The surface our binder covers is a patch of helices and adjoining loops, where aromatic and aliphatic side chains lie among charged ones. It belongs to a cytosolic protein from Bacillales.

Here is the target: MKTIYDVQQLLKRYGTFVYTGNRLGDLELMDMELTELYKWDFINGEDYTMAKLLLRSEISKVEKEKRGNV

And here is the starting minibinder, 85 residues long: SALALFRFKIRVLESMHRLGFSKRTRKEFWAASLESASRGVREAAALVRSSPRRARRQLAEDVAAAARELLGEDLLREYERALLQ

Predicted structure:
Amino acid sequence: MKTIYDVQQLLKRYGTFVYTGNRLGDLELMDMELTELYKWDFINGEDYTMAKLLLRSEISKVEKEKRGNV
Amino acid sequence: SALALFRFKIRVLESMHRLGFSKRTRKEFWAASLESASRGVREAAALVRSSPRRARRQLAEDVAAAARELLGEDLLREYERALLQ
């Protein structure tokens, strides 16, 4: 688990598709989906922790870029 | 939409948990219902039909409520038709 692509592949394995056409919205949906998959014991704590860190980092980056582009 | 299907499946899992279904059975339902809302309601109907008698009525009602609220009348009717098979 090293990249957002890896998180996408994890979610895809569980049939969750996050393409709304808005990058930030898709990342937030992935974050919610990841949380539910962990809650219901579909994924282990190690995968959850790494994927969560990657998502939070990417969300923060996109939010910073969005503010900078306004 | 994918979000509506995701929320529907979570509502079914919540009902299954409340009714005492095992983690294994919940995982099986989730895996079987991955592809579409139509598959999702058909798999939920199959789940209801195969459920222990003590849970069947309540699960059927919970699934119907979730389908109506999150997926709409067309998919609720598809669920109801599948339930009768």

Every structure and binding effect we discuss is computed, not measured. Each mutant carries one replacement and is compared with the template, meaning the best design so far.

We begin in the binder's first helix with I10F, where the isoleucine rests against the target's E36. The replacement is predicted to impair binding. No reliable pose emerges, but the ring may be too bulky beside that glutamate.

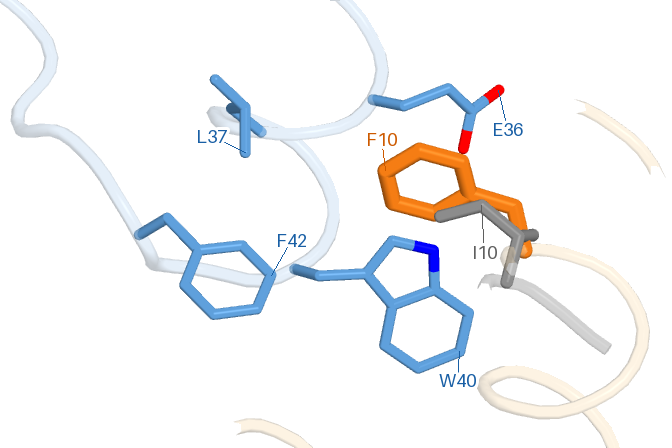
I10F beside target E36, L37, W40 and F42, with the old side chain gray, the new one orange and target residues blue. These views use one predicted model apiece and draw its polar contacts as dashes; the description keeps to bonds found in a majority of the models.

One turn back, F6Y adds a hydroxyl to a ring nestled among target T16, M32, E33 and E36. Predicted binding is severely impaired. The mutant cannot be placed with confidence; perhaps the site has no room for a hydroxyl, or no partner for it.

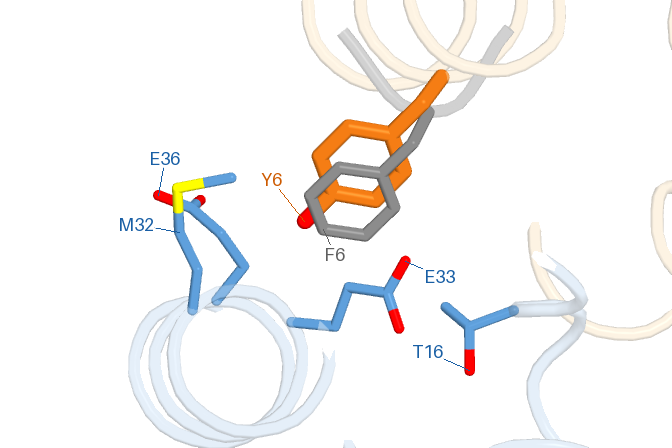
F6Y with target T16, M32, E33 and E36.

In the second helix, W30I replaces a tryptophan that touches target L37 and F42 and hydrogen-bonds to the backbone of target Y14. This is predicted to impair binding, and the pose becomes uncertain. A short, branched side chain probably cannot cover what an aromatic ring does.

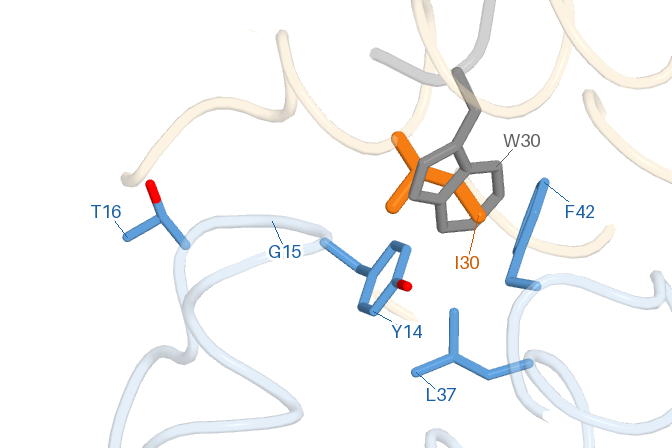
W30I with target Y14, G15, T16, L37 and F42.

L13A trims a first-helix leucine that leans on the target's W40 and F42. The prediction is impaired binding. We have no dependable new contacts to inspect, though alanine plausibly leaves those rings too exposed.

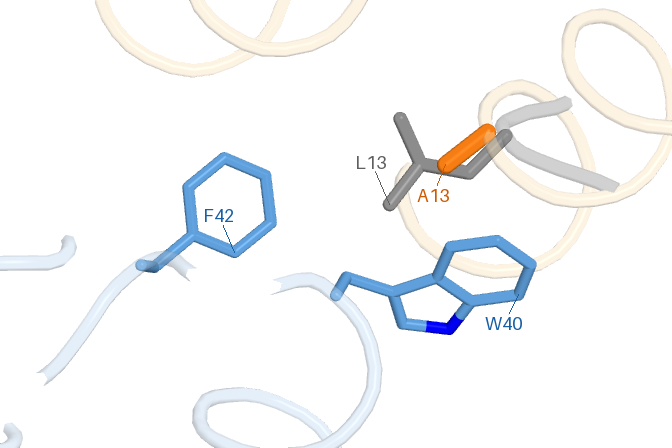
L13A beside target W40 and F42.

With F6N, a small amide replaces the ring lying against target T16, M32, E33 and E36. It is predicted to impair binding greatly, and no convincing complex results. Taken with the tyrosine, this suggests a need for a large, wholly nonpolar side chain.

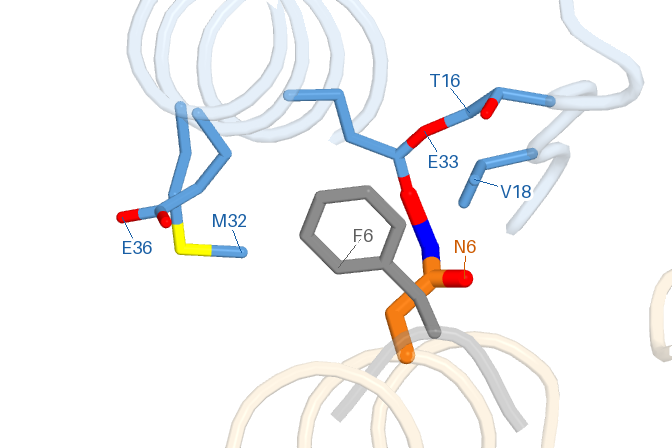
F6N with target T16, V18, M32, E33 and E36.

Still on the starting template, I10S puts serine where isoleucine meets target E36. This replacement is predicted to improve binding, and the mutant becomes our template. The serine hydrogen-bonds to E36. Elsewhere, binder E14 gains a salt bridge to target K39, and binder F6 and W30 reach target L29 and E36 respectively, while binder R26 leaves target W40. A small hydrogen-bond donor likely suits the carboxylate better than isoleucine or phenylalanine does.

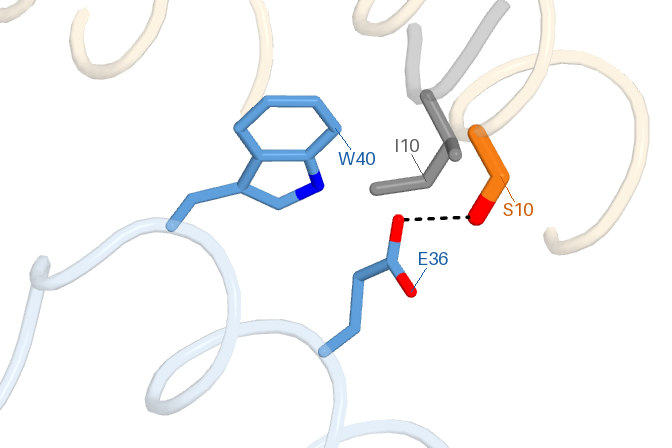
I10S beside target E36 and W40.

Now consider K23M, in the second helix. The lysine touches target D41 and F42, forming both a salt bridge with D41 and a hydrogen bond to its backbone. Methionine is predicted to impair binding severely. The pose is unresolved, but a neutral side chain of this kind can supply neither bond, which may be the reason.

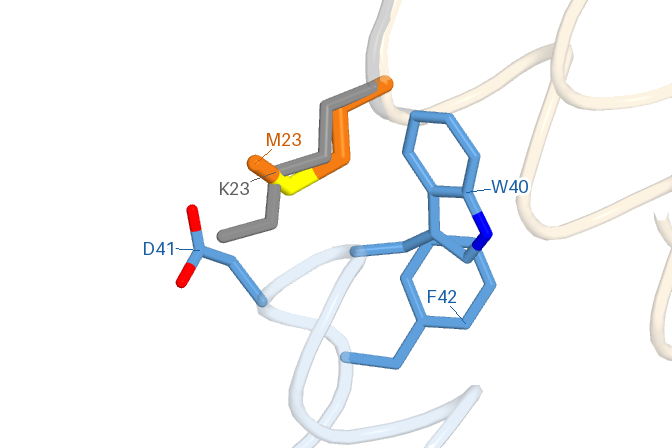
K23M with target W40, D41 and F42.

Back in the first helix, E14Y replaces the glutamate that pairs with target K39 and lies against target W40. Modelled binding is heavily impaired, with no trustworthy arrangement of the chains. Whatever a ring offers the tryptophan apparently cannot repay the lost charge pair.

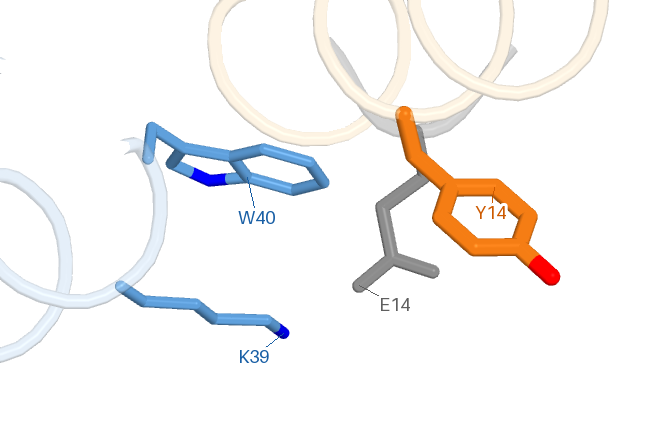
E14Y beside target K39 and W40.

W30Y exchanges one aromatic for another, at a position now touching target Y14, E36, L37 and F42. Binding is predicted to improve, so we carry the tyrosine forward with S10. It hydrogen-bonds to target E33 and stays against E36, L37 and F42. Unlike isoleucine, it seems to preserve the ring's packing while adding a useful polar tip.

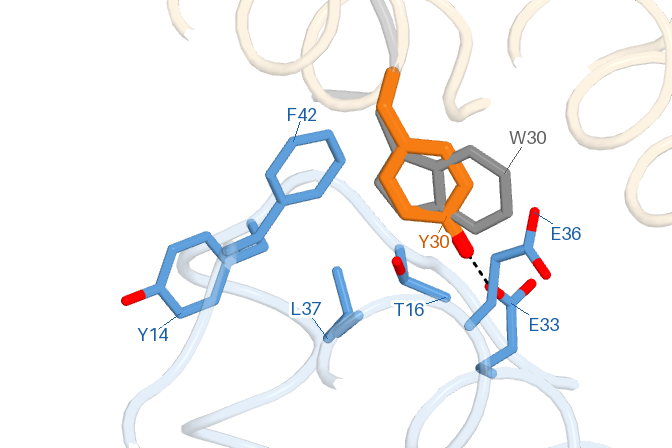
W30Y with target Y14, T16, E33, E36, L37 and F42.

On this template we meet F6Y in a new setting, with the phenylalanine surrounded by target L29, M32, E33 and E36. The hydroxyl is again predicted to impair binding sharply, leaving no credible pose. Its cost therefore seems to belong to the site itself, whichever template we use.

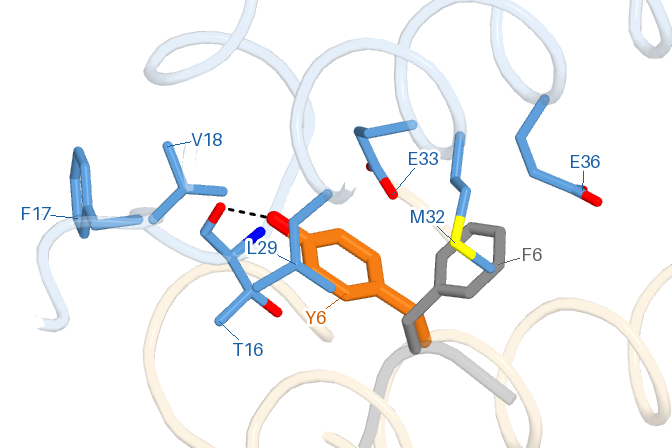
F6Y with target T16, F17, V18, L29, M32, E33 and E36.

In the loop after the second helix, L34G removes a side chain that contacts target G15. Predicted binding improves, and the glycine joins the template. It only grazes target G15 and F17, so the contacts do not explain the gain. Extra backbone freedom is one possibility.

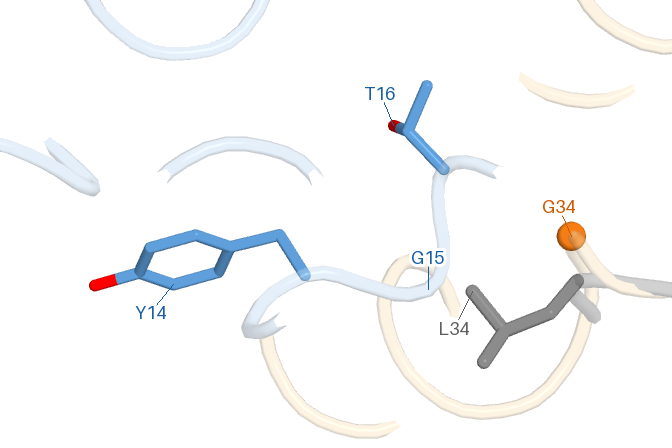
L34G near target Y14, G15 and T16.

A31F enlarges a second-helix alanine that sits against target Y14. We find it is predicted to impair binding. The ring reaches both R13 and Y14 on the target, so the cause is not a lost contact; its bulk may disturb the fit nearby.

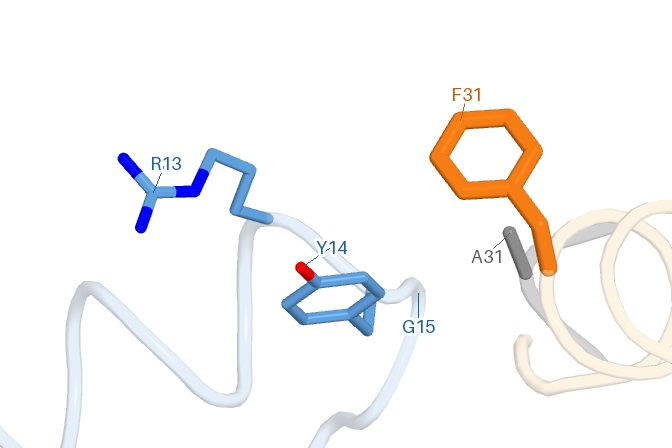
A31F with target R13, Y14 and G15.

In the same helix, R26M replaces an arginine that now rests on target F42. Predicted binding is essentially unchanged, and the template keeps arginine. Methionine touches target W40 and F42, and binder L13 picks up target E36, but binder K23 loses its packing against target D41 and F42 and its hydrogen bond to the D41 backbone. Gains and losses may simply cancel.

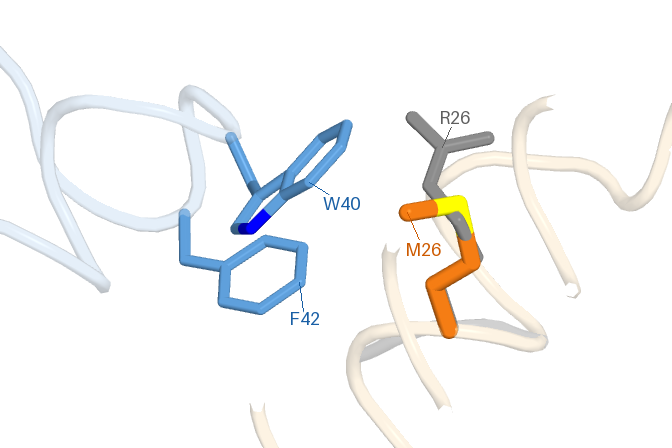
R26M beside target W40 and F42.

E14W puts tryptophan in place of the glutamate that bridges to target K39 and touches target W40. A large impairment of binding is predicted, and the binder finds no well-defined position. As with tyrosine, lost charge is a likely cause, although added bulk could contribute in both.

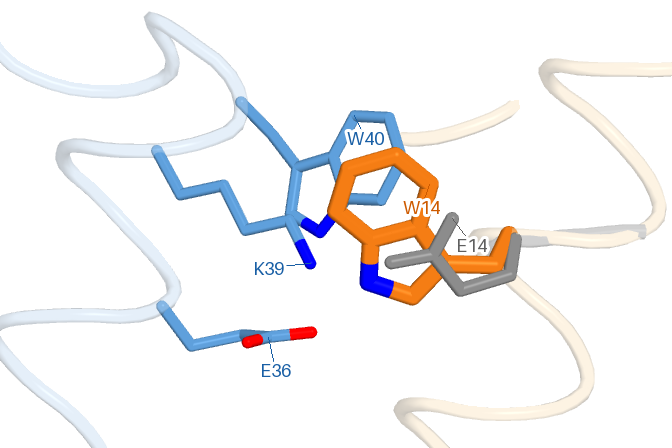
E14W laid onto the template's pose, with target E36, K39 and W40.

Near the start of the first helix, A2L lengthens an alanine that just brushes target Y19, T20 and L29. This is predicted to impair binding strongly. Leucine settles against target V18 and L29, and binder E35 gains a hydrogen bond, backbone to backbone, with target G15, while binder F6 loses target L29. The larger residue may nudge the helix out of its preferred seat.

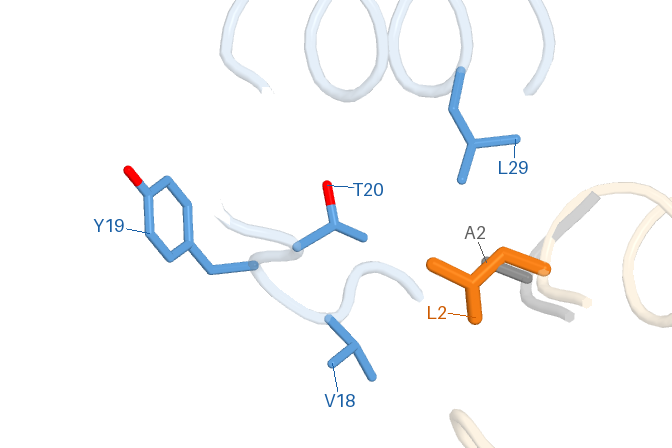
A2L with target V18, Y19, T20 and L29.

L13V shortens the first-helix leucine lying against target W40 and F42. Computed binding stays about level, and leucine remains in the template. Valine keeps only W40; binder K27 gains a hydrogen bond to the backbone of target F42, as binder K23 loses its own to that of target D41. Valine presumably retains enough hydrophobic surface, where alanine does not.

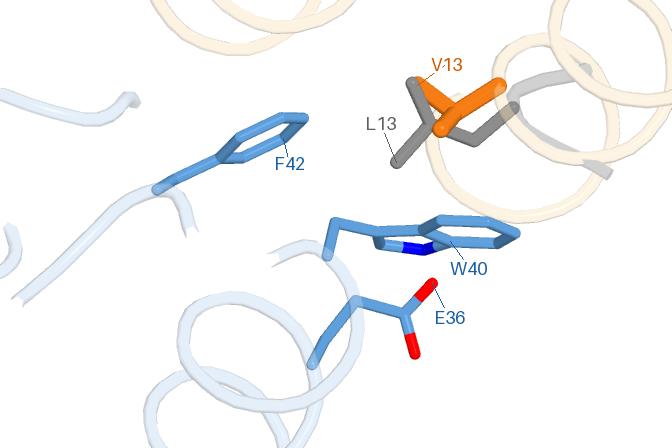
L13V with target E36, W40 and F42.

The best design of the series thus combines I10S, W30Y and L34G, and is predicted to bind far better than the start.

Its sequence is: SALALFRFKSRVLESMHRLGFSKRTRKEFYAASGESASRGVREAAALVRSSPRRARRQLAEDVAAAARELLGEDLLREYERALLQ

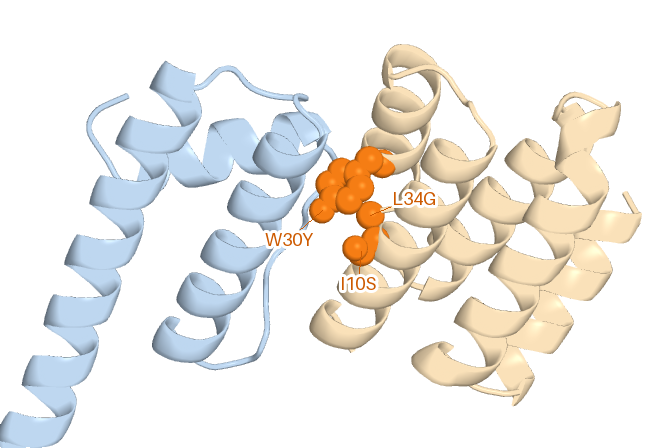
The whole final complex, with the target pale blue, the binder pale orange and the side chains that differ from the start as orange spheres.

So what does this target want from a binder? Along the first helix, the predictions favor phenylalanine at position 6, against target L29, M32, E33 and E36, and a small hydrogen-bond donor at 10, facing E36. They favor leucine or valine at 13, against target W40, and glutamate at 14, paired with target K39.

Along the second helix, they favor lysine at 23 for target D41, and tyrosine at 30 among target Y14, E36, L37 and F42. That tyrosine's hydrogen bond to target E33 is absent from the final complex, so its packing is the steadier feature. Position 26 accepts arginine or methionine, and glycine is preferred to leucine at loop position 34.

The replacements to avoid, by these predictions, are those that add bulk at binder positions 2, 10 or 31, put a polar group at 6, cut 13 down to alanine, remove the ring at 30, or give up the charge at 14 or 23.